Engineer: The target is a PqqD family protein from Pseudomonas: MAKITRNYSINTNYRESEVGDQILLYDPVDDEFHALNLAAKLIWDTFKMGGTENDILQTYIQFFGADPGNFKADIKSAINDLSAKEILELKQRGLRYPVKQIVKLSPHAHPLMYETPNIISYKSAWMKANHPSAYLSVKFSDRWGPACD

The starting design is a 70-residue minibinder: MLSKEEIKKIYKSAKEGIYLKEAEEYLNKNYSPKHAEEFIKLIVLMQISSEERAIAQFEEAQKKFPEKKQ

Backbone model:
């Protein structure tokens, strides 16, 4: 009996630039940038590590403290948004489970203020015109090697 | 270092996409090119953050990255 488990994976072609507790992504196929706030970044990070929606929920508790009652709905909405932008891909998997629960631990001594997941996309031309240093840093950093930025 | 009020002005400008040149000039004058680029990326990300969080992140980066010596 085959079980169809809803699971998501990240687009592995993206370049990542962590900035504070947020992330700026570059998609070289579509030539677009995506800015993800902390809550959205935690979704990205969890799926990058092979985690599940429940792992995201537990990670939100680690970072933001007790669930005010809307974490699950916000996570589902953000996954739909990320999927619509092709940042996440829905994948079908067999019965192979992750080895362990994947929960990202907060490096902060206290819970952070919860802000709902937010994603803003930028065309490459807009980024080049308005933030040329960020454009070059994210798009071309690996061209110069790890120490060349 | 920039004060909280100066960072607030940067945040408001970043949300509106104006006057980032002056901030970039300050950063390039006072930080290495690599560290200045990190601050500029923080400014880009201000658009998806609340003012309070954006200010806190900028202040944290100012503690993390050393200014250039004259």
């Amino acid at each position: 009996m085959a079980k169809i488990t809803r699971n998501y994976s990240i687009n592995t072609n993206y370049r990542e630039s962590e900035v504070g507790d947020q992330i700026l992504l570059y998609d070289p196929v579509d030539d677009e940038f995506h800015a993800l706030n902390l809550a959205a970044k935690l979704i990205w990070d969890t799926f990058k590590m092979g985690g599940t929606e429940n792992d995201i929920l537990q990670t939100y508790i680690q970072f933001f403290g007790a669930d005010p009652g809307n974490f699950k709905a916000d996570i589902k909405s953000a996954i739909n948004d990320l999927s619509a932008k092709e940042i996440l891909e829905l994948k079908q998997r067999g019965l192979r489970y992750p080895v362990k629960q994947i929960v990202k631990l907060s490096p902060h001594a206290h819970p952070l203020m919860y802000e709902t997941p937010n994603i803003i996309s930028y065309k490459s031309a807009w980024m080049k015109a308005n933030h040329p240093s960020a454009y070059l840093s994210v798009k071309f950093s690996d061209r110069w090697g790890p120490a060349c930025d | 270092m920039l004060s909280k009020e100066e960072i607030k002005k940067i945040y408001k400008s970043a949300k509106e996409g104006i006057y980032l040149k002056e901030a970039e000039e300050y950063l390039n004058k006072n930080y290495s090119p690599k560290h200045a680029e990190e601050f500029i990326k923080l400014i880009v990300l201000m658009q998806i953050s609340s003012e309070e969080r954006a200010i806190a992140q900028f202040e944290e980066a100012q503690k993390k990255f050393p200014e250039k010596k004259q």

How does it sit?

Analyst: All the structures and binding changes here are computed by a model, not measured. Binder helix 3 supplies most of the interface. Its K41 hydrogen-bonds to target S17 and S137, while V44, L45 and I48 cover a largely nonpolar surface including target V19, A35, I120 and M127. From helix 4, binder R53 forms salt bridges with target D21 and E115.

Engineer: What happens to binding if we go with K41W/S49Y?

Analyst: It is predicted to weaken. Binder W41 reaches target L24, M127 and V138 but drops the hydrogen bond to target S17. Binder Y49 trades its bond to target Q22 for one to the target's L38 backbone. The added bulk may not repay the lost polar contacts. The starting design remains the template, the best so far.

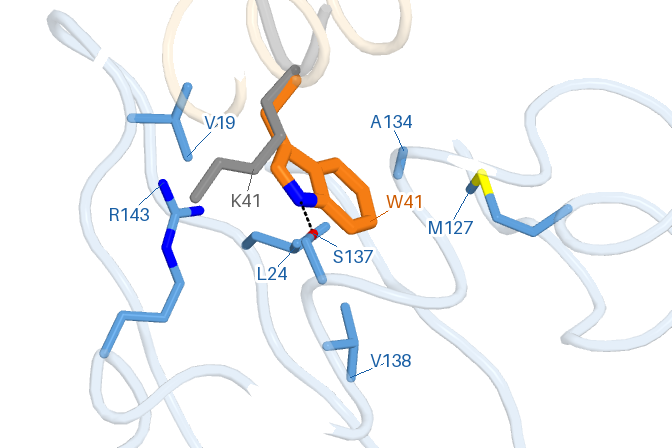
K41W, with the old side chain gray, the new one orange, and target residues including V19, M127 and S137 blue. Each close-up shows one of several predicted models, with close polar atoms joined by dashes; only those that persist from model to model count as bonds in the text.

Engineer: Does E24D make this a weaker binder?

Analyst: No, a stronger one in the model. Binder E24 only grazes target S133, whereas D24 hydrogen-bonds to target H131. The shorter side chain probably places the same charge closer to a partner. This candidate becomes the template.

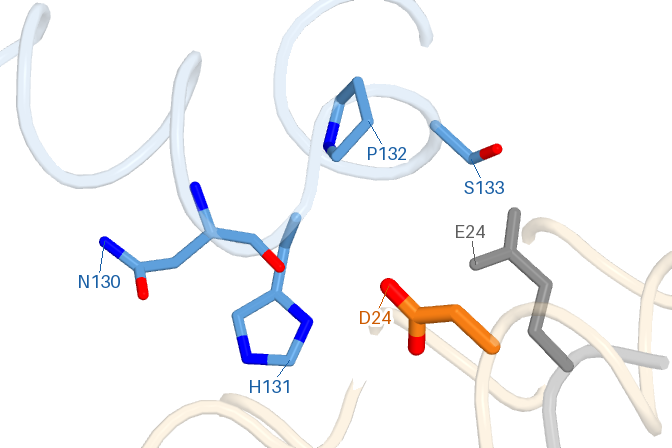
E24D beside target N130, H131 and S133.

Engineer: What does I48V/R53F do to binding?

Analyst: It strengthens predicted binding, so both carry forward. Binder V48 leaves target L36, but its backbone gains hydrogen bonds to target N37 and N118. Binder F53 gives up the salt bridges to lie against target Q22, L38 and E115. Exposed salt bridges compete with water, so the exchange may cost little, though neither mutation can take sole credit.

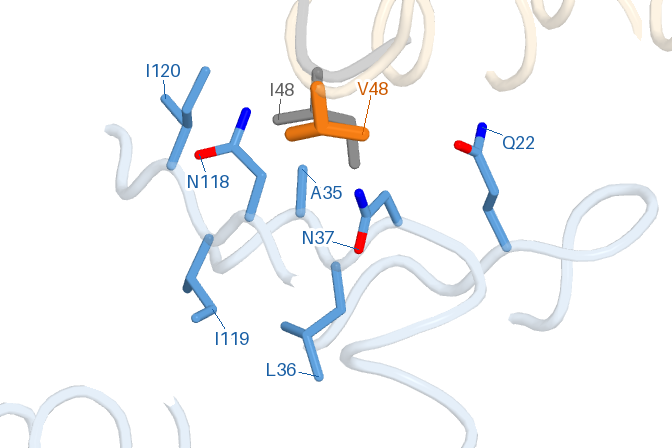
I48V among target A35, N37, N118 and I120.

Engineer: Consider Y19N/Q57L. Does it raise, lower, or preserve binding?

Analyst: It lowers predicted binding sharply. Binder N19 keeps little of tyrosine's contact with target N130. Binder L57 touches target G20 but cannot replace glutamine's hydrogen bonds to the side chain and backbone of target D21. Either loss could matter.

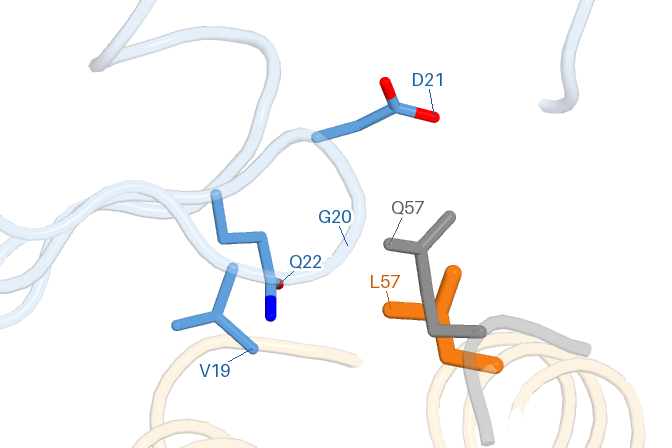
Q57L near target G20, D21 and Q22.

Engineer: I only have budget for candidates that improve binding. Does E52T/F53M qualify?

Analyst: It doesn't; modelled binding falls steeply. Binder T52 loses touch with target M113, and M53 merely brushes target E115, leaving the ring's contacts with target Q22 and L38 unreplaced. Reduced packing by helix 4 is a plausible cause.

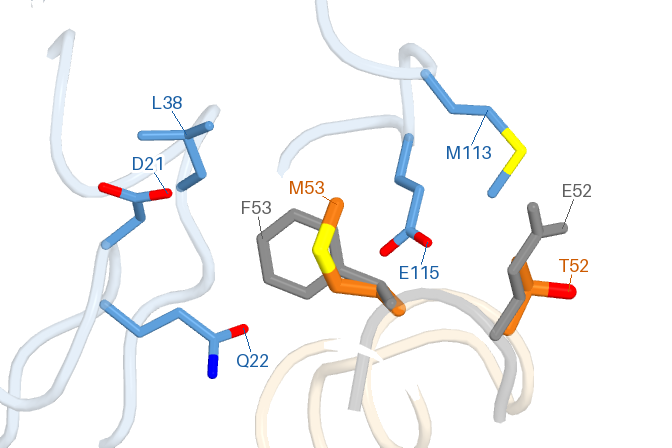
E52T/F53M with target Q22, L38, M113 and E115.

Engineer: What happens if we go with E52W/F53T?

Analyst: Predicted binding gets weaker. Binder W52 keeps the contact with target M113, and T53 hydrogen-bonds to target E115. That apparently fails to offset losing the phenyl ring's packing and binder Q57's hydrogen bonds to target D21.

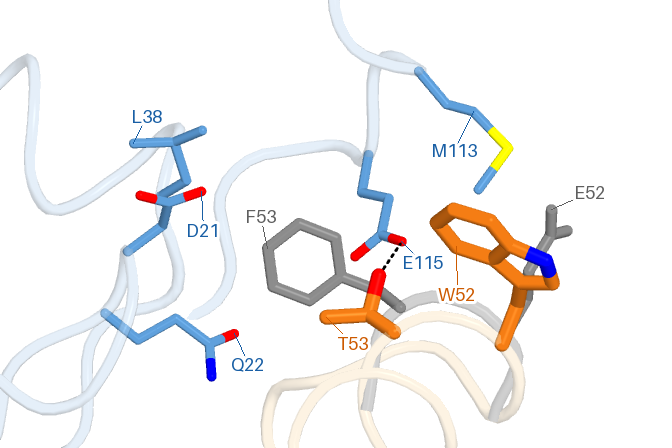
E52W/F53T with target D21, L38, M113 and E115.

Engineer: Does E38R/Q47Y weaken the binder?

Analyst: Yes, it is predicted to be much weaker. Binder position 38 hardly meets the target with either charge. Binder Y47 rests against target I120 and Y122 but loses glutamine's hydrogen bond to the latter, and binder F53 leaves target L38. These losses may contribute, though the charge reversal cannot be ruled out.

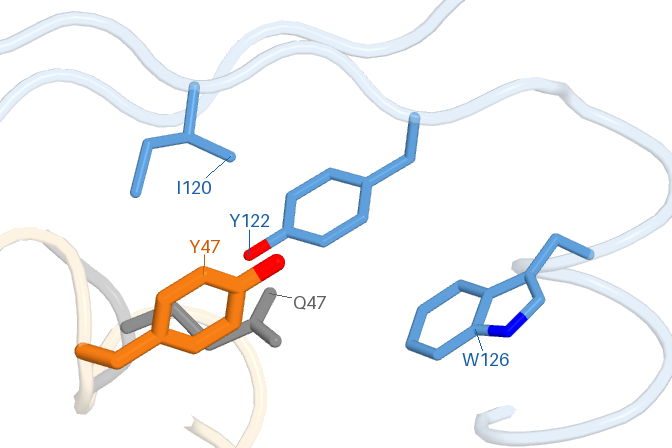
Q47Y beside target I120, Y122 and W126.

Engineer: What does I40V/S50T do to binding?

Analyst: It greatly weakens computed binding. Binder position 40 shifts from target S133 to target H131 and A134. Binder T50 still touches target E115, but without serine's backbone and side-chain hydrogen bonds. Threonine's branching may disturb the loop's fit, although the pair leaves the cause uncertain.

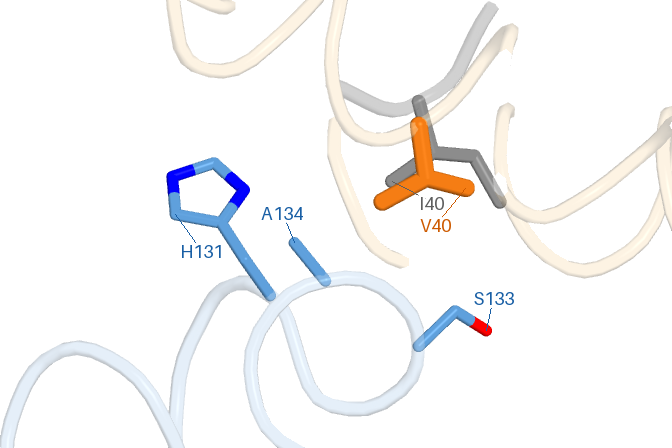
I40V near target H131, S133 and A134.

Engineer: Consider Y19N/V48I. Is binding raised, lowered, or preserved?

Analyst: Greatly lowered, by prediction. Binder N19 again nearly loses target N130. Binder I48 adds contacts with target L36 and I119 but sheds the backbone hydrogen bonds to target N37 and N118. Both candidates containing Y19N fare badly, which casts suspicion on it without isolating it.

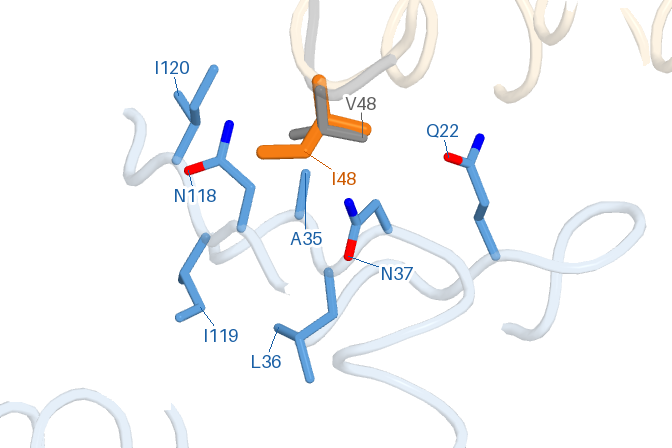
V48I among target L36, N37, N118 and I119.

Engineer: Does E52D earn a place in a budget reserved for improvements?

Analyst: It doesn't; predicted binding is about flat. The shorter binder side chain almost loses target M113, suggesting that this contact contributes little. The template keeps E52.

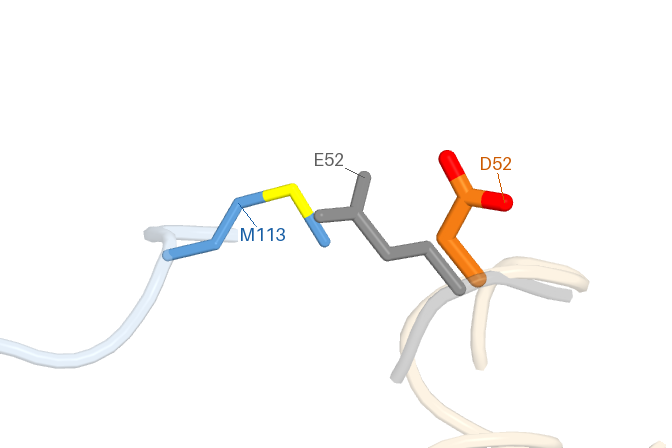
E52D beside target M113.

Engineer: What happens to binding with L42Y/S49T?

Analyst: It improves in the model, and both mutations join the template. Binder Y42 retains target V19 and adds packing and a hydrogen bond at the target's G20 backbone. Binder T49 settles against target Q22 and hydrogen-bonds to target E115, both of which serine only skims. Each offers a hydroxyl alongside nonpolar surface, so either could help.

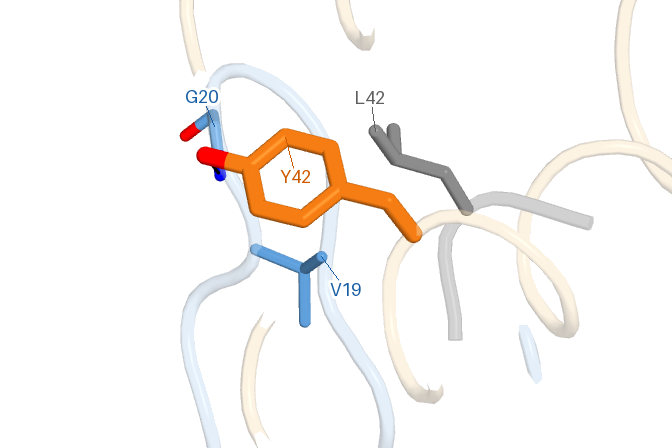
L42Y next to target V19 and G20.

Engineer: Does L45F/Q47L make it a weaker binder?

Analyst: Yes, far weaker by prediction. In the template, binder L45 nestles among target V19, Q22, L24 and A35, and binder Q47 hydrogen-bonds to target Y122. A ring might crowd the first site, and a leucine side chain cannot make that bond. The model cannot place this candidate reliably, however, so its contacts are unknown.

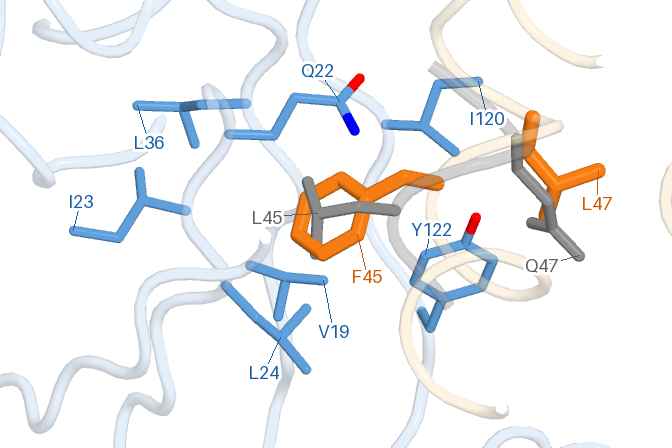
L45F/Q47L with target V19, Q22, L24 and Y122.

Engineer: What does Y19F/S50N do to binding?

Analyst: Nothing notable; modelled binding holds steady, and the template stays. Binder F19 rests on target H131, whereas tyrosine only grazes target N130 in this template. Binder N50 keeps both hydrogen bonds to target E115, which may be why it is tolerated.

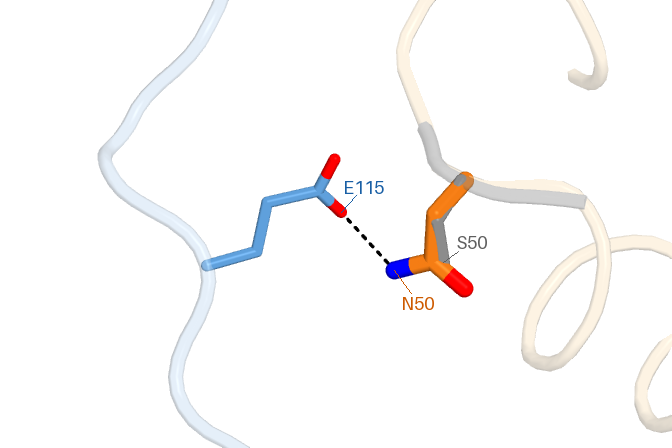
S50N beside target E115.

Engineer: Consider K34F/L45Y. Does it raise, lower, or preserve binding?

Analyst: It lowers predicted binding severely, leaving no trustworthy bound arrangement. Binder K34 scarcely reaches target C148 in the template, while binder L45 is well surrounded. A second failure with a ring at 45 suggests limited room, though both come with another mutation.

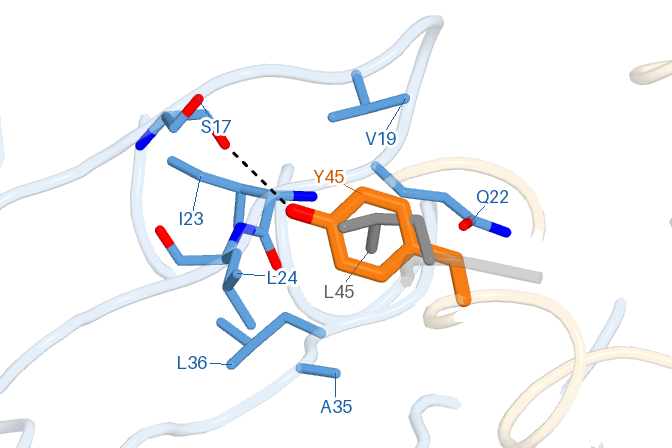
L45Y among target V19, Q22, L24 and A35.

Engineer: I can only pay for stronger binders. Does Y19F/I40S qualify?

Analyst: It qualifies; predicted binding goes up, making this the template. Binder F19 again meets target H131, and the smaller S40 keeps isoleucine's contacts with target S133 and A134. Elsewhere, binder P33 and K34 now touch target W144, and K34 forms a salt bridge with target D149. Helix 3 may be seating better, but the gain belongs to the pair.

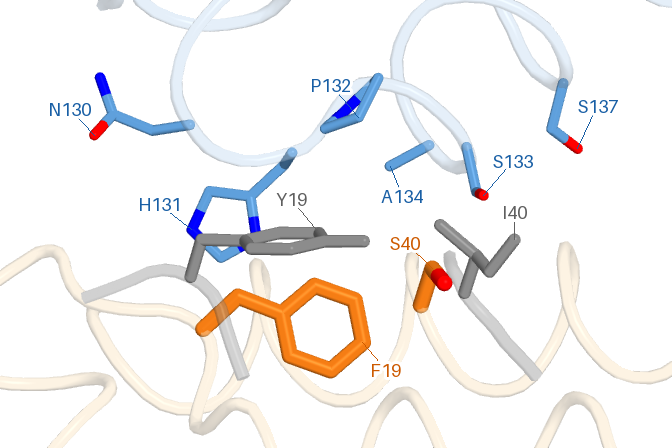
Y19F/I40S with target N130, H131, S133 and A134.

Engineer: What happens if we go with V48L/T49A?

Analyst: Binding is expected to get much weaker. Binder L48 touches more of the target but loses the backbone hydrogen bond to target N118. Binder A49 has no hydroxyl for target E115 and hardly reaches target Q22. Extra nonpolar contact seems a poor substitute for those bonds.

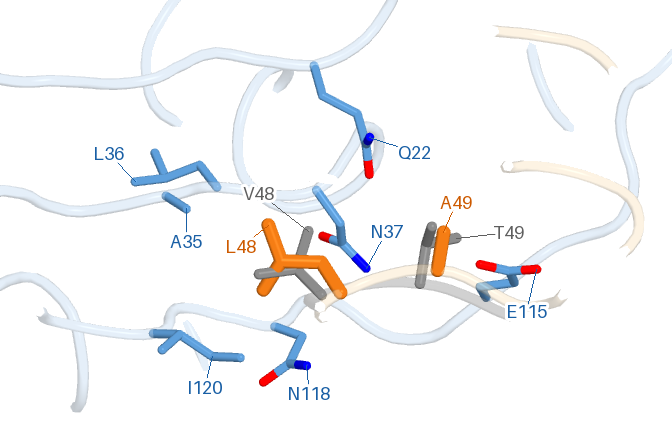
V48L/T49A near target Q22, E115, N118 and I120.

Engineer: Does K34Y/V48I weaken binding?

Analyst: No, computed binding is roughly unchanged, so neither is adopted. Binder Y34 stays against target W144 and C148, replacing the salt bridge to target D149 with a hydrogen bond. Binder I48 adds target L36 and I119 and this time keeps its backbone bond to target N118, so isoleucine appears tolerable in this setting.

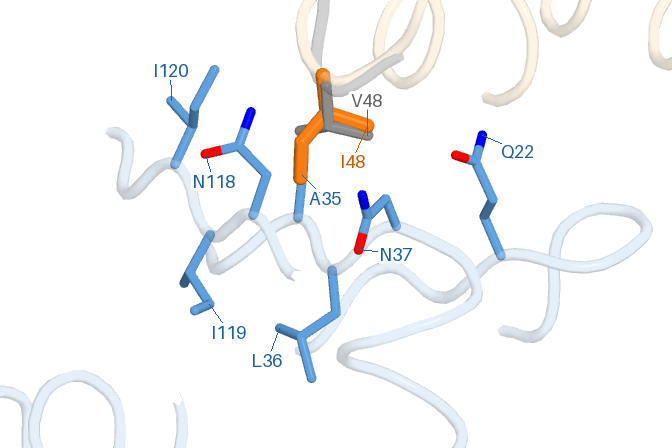
V48I with target L36, N118, I119 and I120.

Engineer: What does V44N/F53Y do to binding?

Analyst: It weakens predicted binding a great deal. Binder N44 gains a backbone hydrogen bond to target Y122 but loses valine's packing against target L24, Y122, M127 and H131. An amide probably suits that greasy patch poorly. Binder Y53 exchanges target L38 for a hydrogen bond to target D21, and binder K34 loses target W144 and D149, so the damage may be shared.

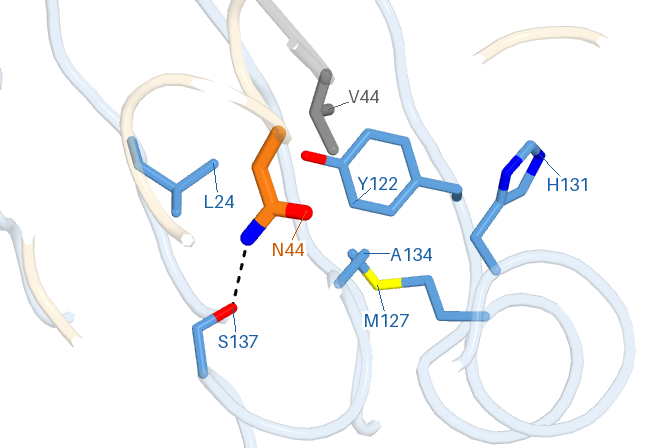
V44N among target L24, Y122, M127 and H131.

Engineer: Consider T49R. Does it raise, lower, or preserve binding?

Analyst: It lowers it in the model. Binder R49 stays on target Q22 and replaces threonine's hydrogen bond with salt bridges to target D21 and E115. However, binder F53 comes off target Q22 and L38, and binder L45 loses its backbone bond to target Q22. The long arginine seems to gain its partners at its neighbours' expense.

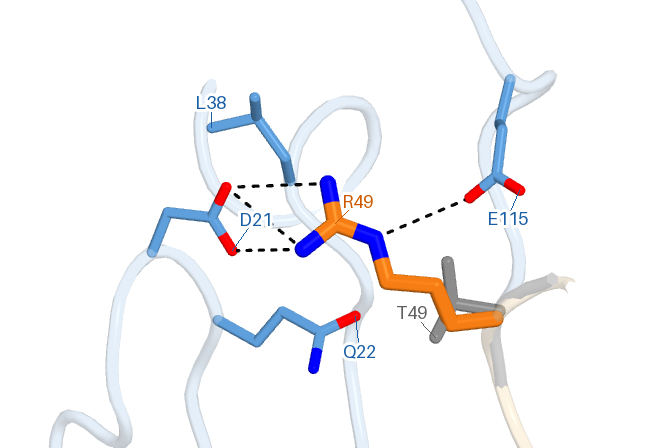
T49R near target D21, Q22, L38 and E115.

Engineer: Which design comes out best?

Analyst: The one carrying Y19F/E24D/I40S/L42Y/I48V/S49T/R53F, which is predicted to bind far better than the start and has a confidently modelled interface. Its sequence is: MLSKEEIKKIYKSAKEGIFLKEADEYLNKNYSPKHAEEFSKYIVLMQVTSEEFAIAQFEEAQKKFPEKKQ

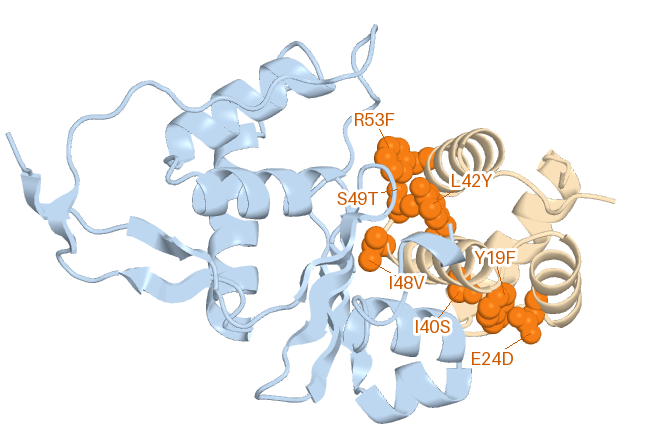
The whole final complex, with the target pale blue, the binder pale orange, and side chains that differ from the start as orange spheres.

Engineer: So what does this target want from a binder?

Analyst: The predictions favor a helix with modest aliphatic side chains at its core: binder V44, L45 and V48 against the surface formed by target V19, L24, A35, I120 and M127. Isoleucine can serve at 48 where the backbone bond to target N118 survives.

Around that core, they favor well-placed hydrogen bonds. Binder K41 pairs with target S17 and S137, binder Q47 with target Y122, and binder Q57 with target D21. Small polar residues at binder 49 and 50 engage target E115, with asparagine tolerated at 50.

Toward the edges, the favored design has rings: binder F19 on target H131, Y42 on target V19 and G20, and F53 on target Q22 and L38. It also has a small serine at binder 40, and salt bridges from binder K34 and E37 to target D149 and R143. Aspartate at binder 24 is the only gain shown by a single mutation.

The predictions argue against arginine at binder 49, despite its salt bridges. Less certainly, because these come in pairs, they disfavor rings at binder 41 or 45, asparagine at 19 or 44, replacing F53, and mutations that remove the hydrogen bonds at 47, 49, 50 or 57.